# Side-chain swaps in an antibody Fv against HUB1

The target was the ubiquitin-like modifier HUB1.

Target sequence: MATTTGMIEVIANDRLGTKVRVKCSKEDTVGDLKKLIAAQTGTRFEKIRLKRANREFKNHITLYDYEINDGTCLDLY

Starting Fv, with heavy (H:) and light (L:) residues numbered sequentially along each chain and target residues left unprefixed: VH: QVQLVQSGAEVKKPGASVKVSCKASGYTDTEGAAHWVRQAPGQGLEWMGYIRPSFGSIKYNEKFKGKATMTSDTSASTAYMELSSLRSDDTAVYYCARVGDDSIWLAYWGQGTTVTVSS VL: DIVMTQSPSTLSASVGDRVTITCKASQSVVPSLAWYQQKPGKAPKLLISDASRLESGVPSRFSGSGSGTEFTLTISSLQPDDFATYFCQQAFRAPNTFGQGTKLEIK

Structure prediction before any mutation:
């Protein structure tokens, strides 16, 4: 379903157990996701690192290409 | 030290096709996308889309779907864009561009390929 | 599509002037915005990434600011090499639209 495949909610879980829920598009880059998280938390997007299973995600790759889907939980550092 | 070298200028008649090539040298980001940007004479820049061969993903600006076809040859470090059913308003300079390391922004640009469509 | 509107369309200025170019987005693009410089017959050159990050080799007289929907490019003391056309680009949501450009001309 092409018209809905881009809209998802991603959960960024920090090391203290706080969860940030972010509405985004699968076509967004990881860098864009960091900017959305930063806007919600009042933090600097340049300092955000996102990981899953010991893999750190690069800024210029899309959520789609990393197979990050609706409800995916990422580690926020 | 990164260089993007595009194929030479083309003069075409309406209805023809053209394939523009863009060879990268010194570019080491195997996951980076190749972007295409158009500039009609005296006009601004228009983003046409990208191809990211490592993930098999392509994104077109809807304006250019059906007009442009992007492909790549990763073994030759070369991106291609083919324009079909050319019309006079397809006359433009076509740039390829690539992102910088860990960046979404177009740090490296080819010299541009002028495509002129005239009857 | 997110529409990027630059102002002014043309700006006349003298060497040594402080100039400001504005780019407005039709919806928030967070700081996913860049500025490019283009001289006649040349490819664009990336100046500023992510609204405010100066690219390597770009003179420090260039600066960028803004977030959300309004962004500015500032040249603190205009030099002869700075007369060119400037474009903003958003890359928050495809298509990655450019502004229509601002031509900076020598007075």
């Amino acid at each position: 379903m092409a018209t809905t495949t881009g809209m998802i909610e991603v959960i960024a879980n920090d090391r203290l157990g706080t969860k940030v829920r972010v509405k985004c598009s699968k076509e967004d880059t990881v860098g864009d996701l960091k900017k959305l998280i930063a806007a919600q938390t009042g933090t600097r997007f340049e300092k955000i690192r996102l990981k899953r299973a010991n893999r750190e995600f690069k800024n210029h790759i899309t959520l789609y290409d990393y197979e990050i889907n609706d409800g995916t939980c990422l580690d926020l550092y | 030290q990164v260089q993007l070298v595009q194929s030479g200028a083309e003069v075409k008649k309406p209805g023809a096709s053209v394939k523009v090539s863009c060879k990268a040298s010194g570019y080491t980001d195997t996951e980076g996308a190749a972007h295409w940007v158009r500039q009609a004479p005296g006009q601004g820049l228009e983003w046409m889309g990208y191809i990211r061969p490592s993930f098999g993903s392509i994104k077109y600006n809807e304006k250019f779907k059906g007009k442009a076809t992007m492909t790549s040859d990763t073994s030759a470090s070369t991106a291609y864009m083919e324009l079909s059913s050319l019309r006079s308003d397809d006359t433009a300079v076509y740039y390829c561009a690539r992102v910088g390391d860990d960046s979404i922004w177009l740090a490296y640009w080819g010299q541009g390929t002028t495509v002129t469509v005239s009857s | 599509d997110i529409v990027m509107t630059q102002s002014p369309s043309t700006l006349s200025a003298s060497v040594g002037d402080r100039v400001t170019i504005t780019c407005k987005a039709s919806q928030s693009v967070v700081p996913s915005l860049a500025w490019y410089q283009q001289k006649p017959g040349k490819a664009p050159k990336l100046l500023i990434s992510d609204a405010s990050r100066l690219e390597s080799g770009v003179p420090s007289r260039f600066s960028g600011s803004g977030s959300g929907t309004e962004f500015t490019l500032t040249i603190s003391s205009l030099q002869p090499d700075d007369f060119a056309t400037y474009f903003c680009q958003q890359a928050f949501r495809a298509p990655n639209t450019f502004g229509q450009g601002t031509k900076l001309e020598i007075k």

Every structure and every judgment of binding here came from computation, and none was measured in an experiment.

## H:W105Y

The H:W105Y swap in CDR-H3 was predicted to boost binding over the starting design. The tryptophan had made no stable contact with HUB1, whereas the tyrosine formed a hydrogen bond to K35, on a target helix. Tyrosine kept an aromatic ring at the position and added a hydroxyl able to accept a hydrogen bond from lysine. The gain probably came from giving K35 another polar partner alongside L:S32 and L:D50. This mutant became the running best.

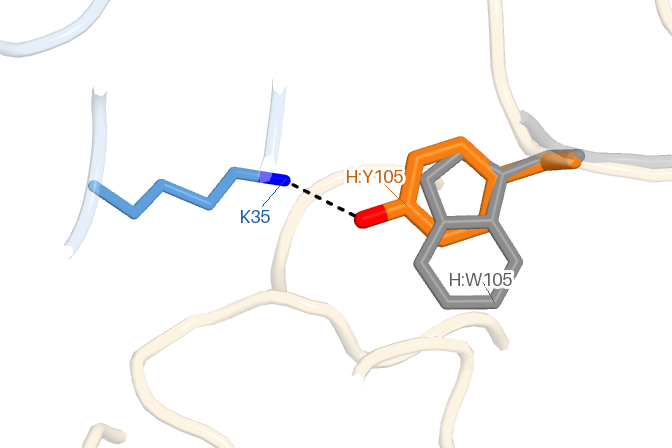
H:W105Y is shown beside target K35, with the old side chain in gray, the new one in orange and the target residue in blue. In every panel, a dashed line is a polar contact in that particular model; only those that persist from model to model count as bonds in the text.

## H:K59R, L:V30W and L:S32H

Combining H:K59R in CDR-H2 with L:V30W and L:S32H in CDR-L1 gave a mutant that came out behind in the prediction. The arginine preserved the salt bridge to E27. The tryptophan, however, lost the valine's packing against K35, and the histidine hydrogen-bonded only to D32, where the serine had reached both D32 and K35.

The heavy-chain contacts also shifted. H:E31 gained a salt bridge to R55 and packing against K58 and I61, while hydrogen bonds disappeared from H:D29 to H60, from H:R52 to the H60 backbone and from H:D102 to the N59 backbone. Bulkier residues near K35 may have displaced the binder, although no single swap could be blamed. None was kept.

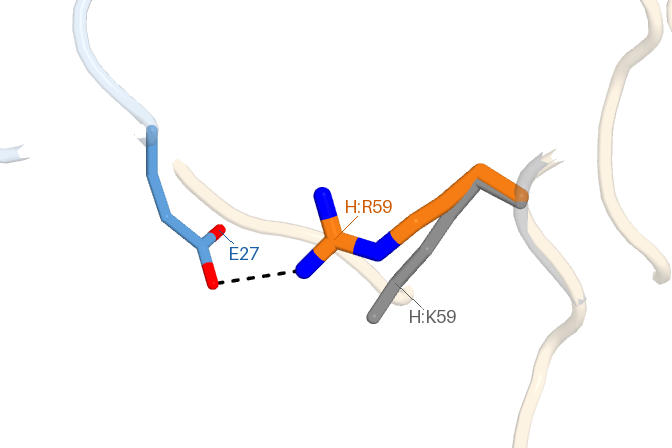
H:K59R is shown with target E27, with the old binder laid onto the new pose.

## L:R93Y

L:R93Y in CDR-L3 was expected to reduce affinity sharply. The arginine had rested against D28, in a target loop, and formed a salt bridge with it. With tyrosine there, the Fv could not be placed reliably on HUB1, so no new contacts could be read. A neutral ring cannot replace a charge pair, which made the loss of that bridge the likely cause. The running best kept its arginine.

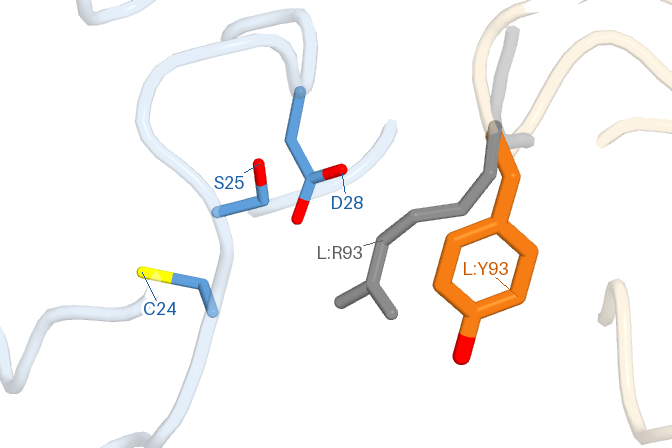
L:R93Y is shown near target C24, S25 and D28, with the mutant laid onto the earlier design's pose.

## L:D50H and L:R93N

The mutant carrying L:D50H in CDR-L2 and L:R93N in CDR-L3 came out far behind in the prediction and was dropped. L:D50 had formed a salt bridge with K35 and lain against F45, while L:R93 had paired with D28. The new binding arrangement was too uncertain to describe. Both swaps put a largely neutral side chain where a charge had complemented the target, a plausible explanation, though their separate costs were unknown.

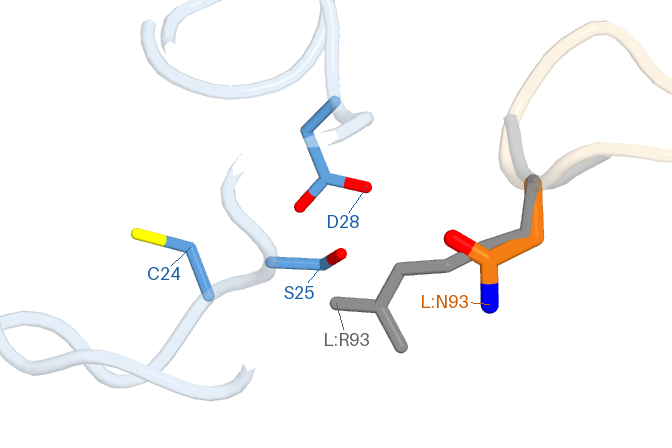
L:R93N is shown near target C24, S25 and D28, with the mutant superimposed on the earlier design's pose.

## H:S57N

On its own, H:S57N in CDR-H2 was predicted to diminish binding greatly. The serine had hydrogen-bonded to D65, a helical residue also engaged by H:R52 and H:F55. The asparagine mutant yielded no dependable model of the complex. Asparagine can also donate hydrogen bonds, so polarity alone was apparently insufficient, and the short reach of serine may have suited this closely surrounded spot. Serine stayed.

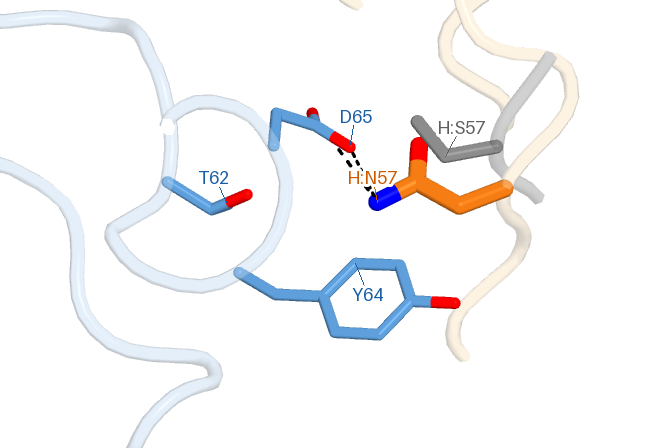
H:S57N is shown with target T62, Y64 and D65.

## H:A107Y and L:P31I

Together, H:A107Y in CDR-H3 and L:P31I in CDR-L1 were expected to enhance affinity. Neither alanine nor tyrosine at H:107 held a lasting contact with the target. The isoleucine packed against K35 and F45, as the proline had. Elsewhere, H:D102 lost its packing against N59 and its hydrogen bond to that residue's backbone, and L:V30 stopped packing against K35.

These contacts did not explain the gain. Isoleucine might have fitted the lysine's hydrocarbon stretch and the phenyl ring better, or either swap might have altered a loop's shape, but neither was tested alone. Both joined H:Y105 in the running best.

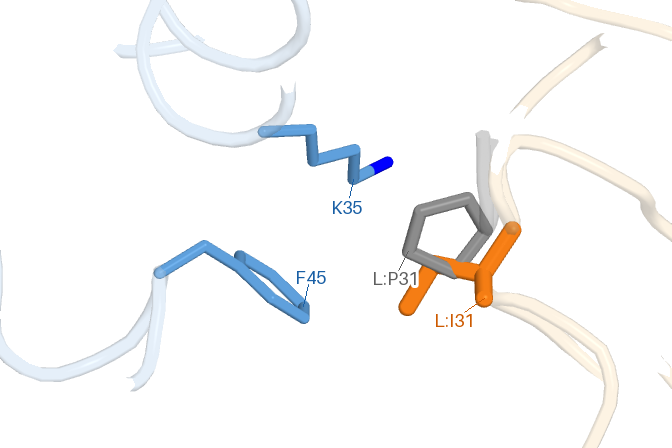
L:P31I is shown with target K35 and F45.

## L:F92Y

Adding a hydroxyl in CDR-L3 through L:F92Y left the mutant far behind the running best in the prediction. Both rings packed against D32 and L36 on the target helix, so the contacts offered no clear reason. The hydroxyl may have been buried without a partner, or crowded in a space that suited a bare phenyl ring. Phenylalanine was retained.

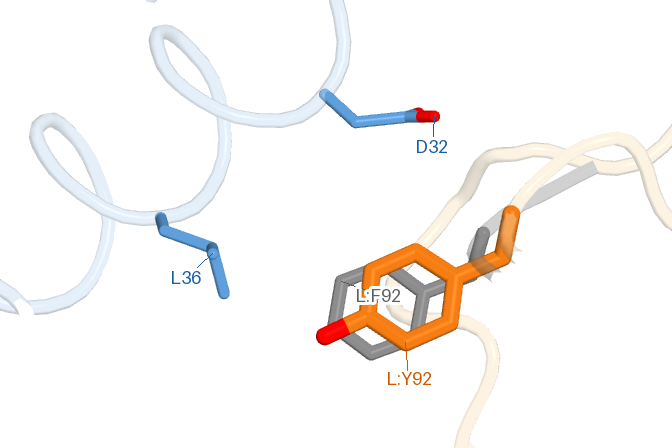
L:F92Y is shown with target D32 and L36.

## H:R52F and L:F92Y

Pairing H:R52F in CDR-H2 with L:F92Y was predicted to diminish binding severely. H:R52 had hydrogen-bonded to the H60 backbone, packed against I61 and formed a salt bridge with D65, while L:F92 had covered D32 and L36. No trustworthy placement emerged for the mutant. Phenylalanine could supply neither of the arginine's polar interactions, but L:F92Y had already been very costly alone, so the share due to H:R52F remained unclear. Neither swap was carried forward.

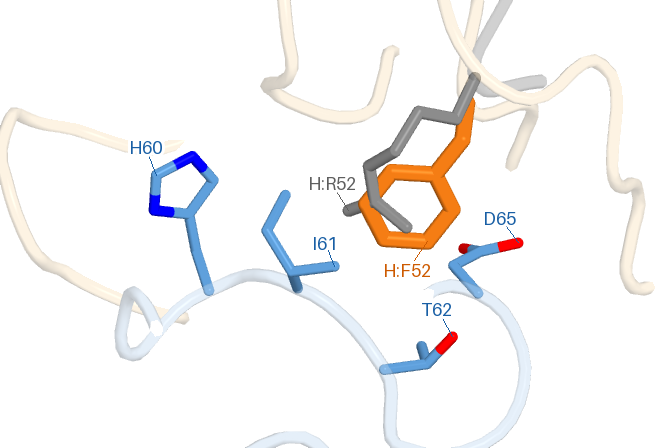
H:R52F is shown with target H60, I61, T62 and D65.

## H:D29T, H:E31N and L:A91Y

H:D29T and H:E31N in CDR-H1, combined with L:A91Y in CDR-L3, were expected to reduce affinity by a wide margin. In the running best, H:D29 had hydrogen-bonded to H60, H:E31 had formed a salt bridge with K58, and L:A91 had only grazed D32. The mutant's position on HUB1 was unresolved. Removing two acids facing the K58 and H60 loop could have been responsible, as could forcing a large ring into an alanine's space. All three swaps were discarded.

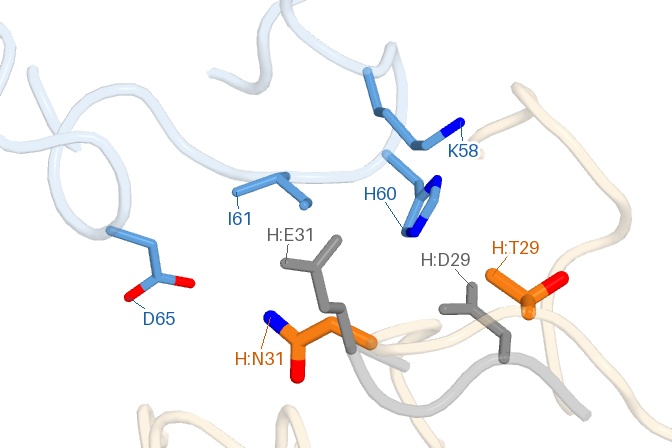
H:E31N and H:D29T are shown with target K58, H60, I61 and D65.

## H:Y105H, L:S52T and L:A91S

With H:Y105H in CDR-H3, L:S52T in CDR-L2 and L:A91S in CDR-L3, the mutant came out behind in the prediction. The tyrosine's hydrogen bond to K35 gave way to a glancing contact from the shorter histidine. Neither residue at L:52 engaged the target consistently, and serine at L:91 brushed D32 as alanine had. Packing appeared from L:V30 and L:D50 to K35 and from L:R93 to D28, but evidently did not compensate. The lost hydrogen bond was the likeliest cause, though H:Y105H was not tested alone. The running best was unchanged.

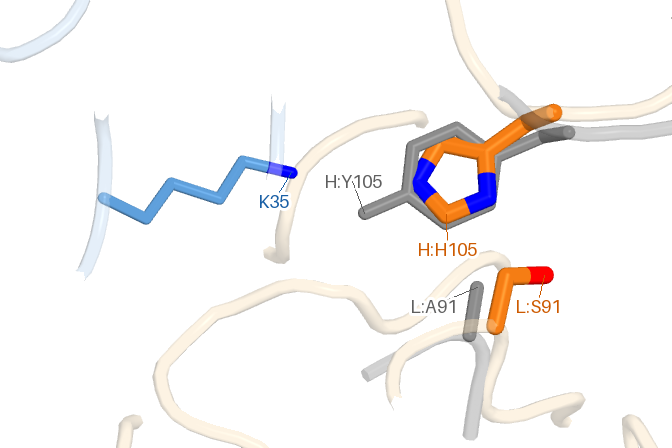
H:Y105H and L:A91S are shown with target K35.

## L:D50Y

The single mutant L:D50Y came out far behind in the prediction. The CDR-L2 aspartate had paired with K35 and touched F45, and the tyrosine version gave no credible complex. Although tyrosine had helped near K35 at H:105, here it took away the lysine's negative partner and added bulk. Along with the earlier mutant containing L:D50H, this suggested a need for a compact acid at L:50, which the running best kept.

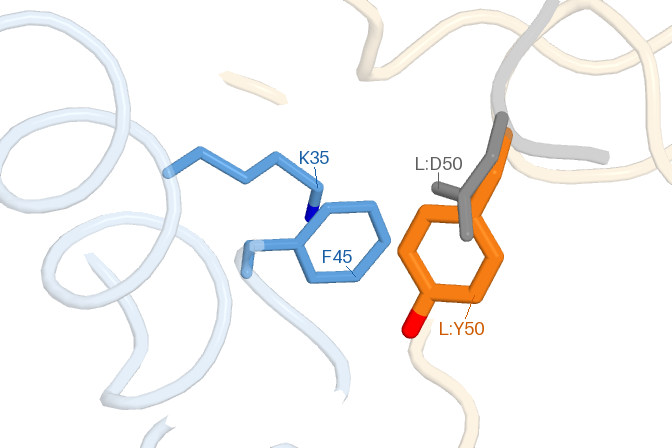
L:D50Y is shown with target K35 and F45.

## H:D29R

Reversing a CDR-H1 charge with H:D29R was predicted to diminish binding steeply. Both side chains hydrogen-bonded to H60, so the contacts did not account for the drop. A long, positive side chain may have been poorly suited to a target loop that also carried K58. Aspartate remained in place.

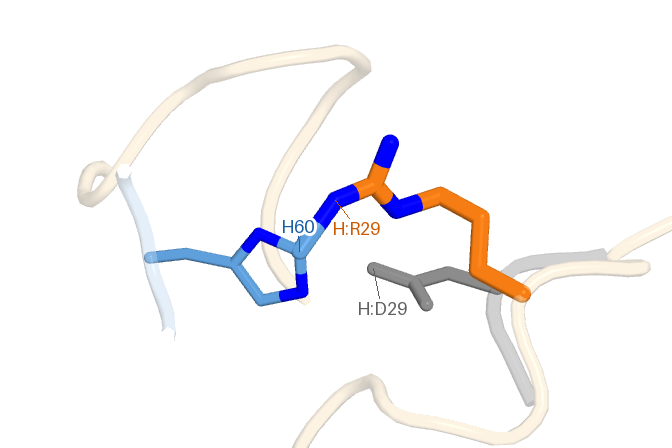
H:D29R is shown with target H60.

## H:Y50F, H:F55M and L:I31Y

The mutant joining H:Y50F and H:F55M in CDR-H2 to L:I31Y in CDR-L1 was expected to reduce affinity greatly and was set aside. H:Y50 had made only marginal contact with T62, H:F55 had lain against I61 and D65, and L:I31 against K35 and F45. The new complex was too uncertain for its contacts to be assigned. Losing the flat ring at H:55 or crowding K35 with a tyrosine could each have hurt, and the missing H:50 hydroxyl could not be excluded.

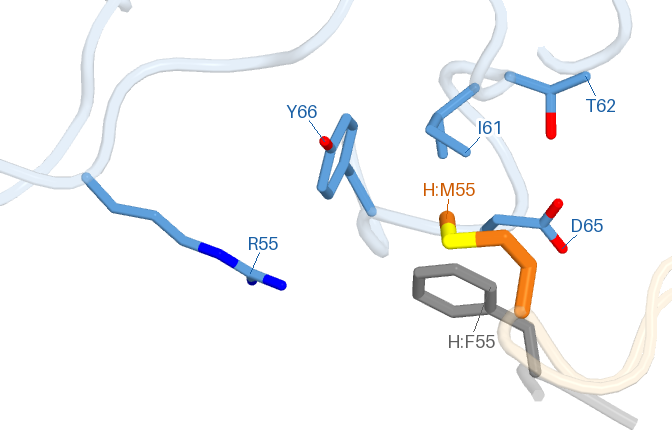
H:F55M is shown near target R55, I61, T62, D65 and Y66, with the mutant overlaid on the earlier design's pose.

## H:F55Y, H:Y107L and L:A91V

H:F55Y in CDR-H2, H:Y107L in CDR-H3 and L:A91V in CDR-L3 together came out ahead in the prediction. Tyrosine at H:55 preserved the ring's packing against I61 and D65 and added a hydrogen bond to target R55. Leucine at H:107, like the tyrosine before it, had no persistent target contact, and valine at L:91 still only skimmed D32. The new hydrogen bond was the most visible explanation, but the other swaps could have contributed through loop shape. All three entered the running best.

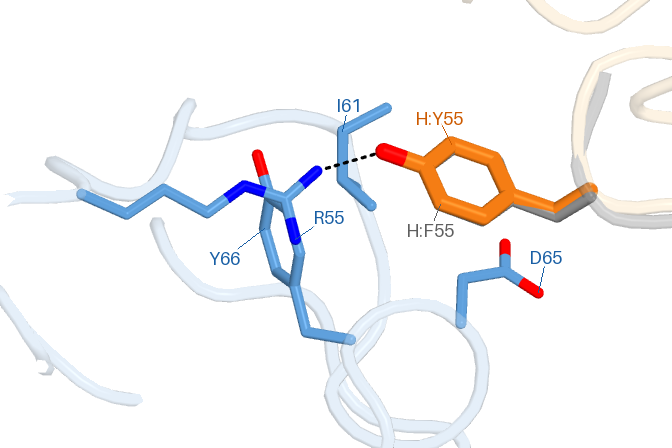
H:F55Y is shown with target R55, I61, D65 and Y66.

## H:R52N and H:S103T

When H:R52N in CDR-H2 accompanied H:S103T in CDR-H3, the pair was predicted to diminish binding drastically. Asparagine only just reached I61 and D65, losing the arginine's salt bridge and its hydrogen bond to the H60 backbone. Serine and threonine at H:103 both touched H60 lightly. Elsewhere, H:E31 lost its bridge to K58 and H:I104 its packing against N59, while H:D102 traded its side-chain hydrogen bond with N59 for packing and bonds involving backbone atoms. Removing the arginine probably did most of the damage, though it was never removed alone. Neither swap was kept.

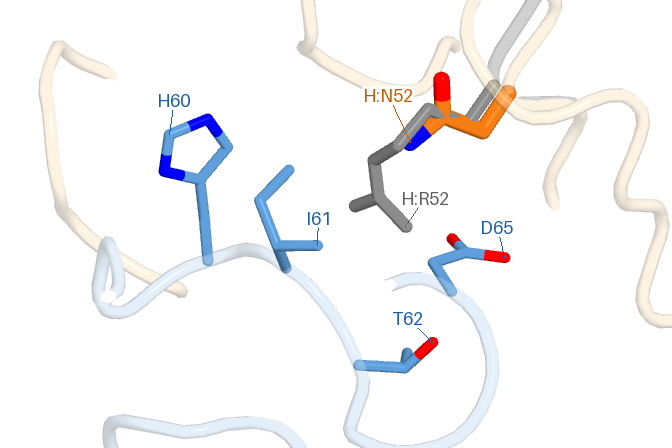
H:R52N is shown with target H60, I61, T62 and D65.

## The design with H:F55Y, H:W105Y, H:A107L, L:P31I and L:A91V

The best design overall differed from the start by these five swaps. It came out far ahead of the start in the prediction, and its interface was modelled with confidence.

Final Fv: VH: QVQLVQSGAEVKKPGASVKVSCKASGYTDTEGAAHWVRQAPGQGLEWMGYIRPSYGSIKYNEKFKGKATMTSDTSASTAYMELSSLRSDDTAVYYCARVGDDSIYLLYWGQGTTVTVSS VL: DIVMTQSPSTLSASVGDRVTITCKASQSVVISLAWYQQKPGKAPKLLISDASRLESGVPSRFSGSGSGTEFTLTISSLQPDDFATYFCQQVFRAPNTFGQGTKLEIK

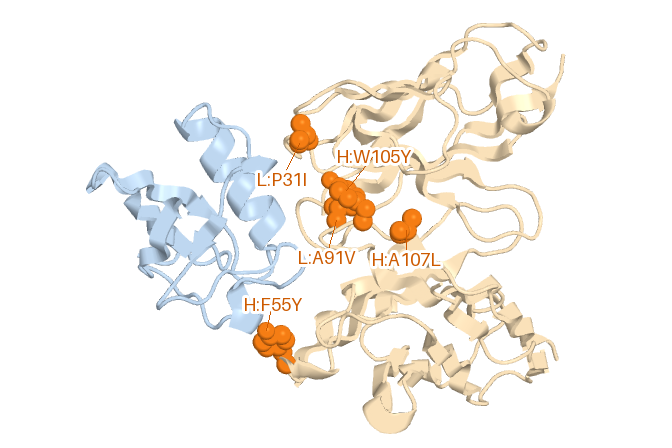
The whole final complex is shown with HUB1 in pale blue, the binder in pale orange and the side chains that differ from the start as orange spheres.

## What the predictions favored against HUB1

Around the target helix bearing D32, K35 and L36, the predictions favored surrounding K35 with polar partners: an aspartate at L:50, a serine at L:32 and a tyrosine hydroxyl at H:105. Nonpolar packing completed this patch, with isoleucine at L:31 against K35 and F45 and a plain phenyl ring at L:92 against D32 and L36. The neighboring acidic loop was met by positive side chains, L:R93 for D28 and H:K59 for E27.

Along the stretch from R55 to D65, the favored design converged on D65 with an arginine at H:52, a small serine at H:57 and a tyrosine at H:55 that also reached R55. Acids at H:29, H:31 and H:102 faced H60, K58 and N59 respectively, while H:V99 and H:I104 packed against H60.

The clearest things to avoid, each very costly alone in the predictions, were tyrosine in place of the charges at L:50 or L:93, a positive charge at H:29, the larger asparagine at H:57 and a hydroxyl on L:F92. Replacing H:R52 or putting aromatic rings at L:30 to L:32 was also disfavored, though only in combinations. The predicted gains came from mutants that preserved the salt bridges while adding a hydroxyl within reach of a basic target residue or adjusting uncharged side chains nearby.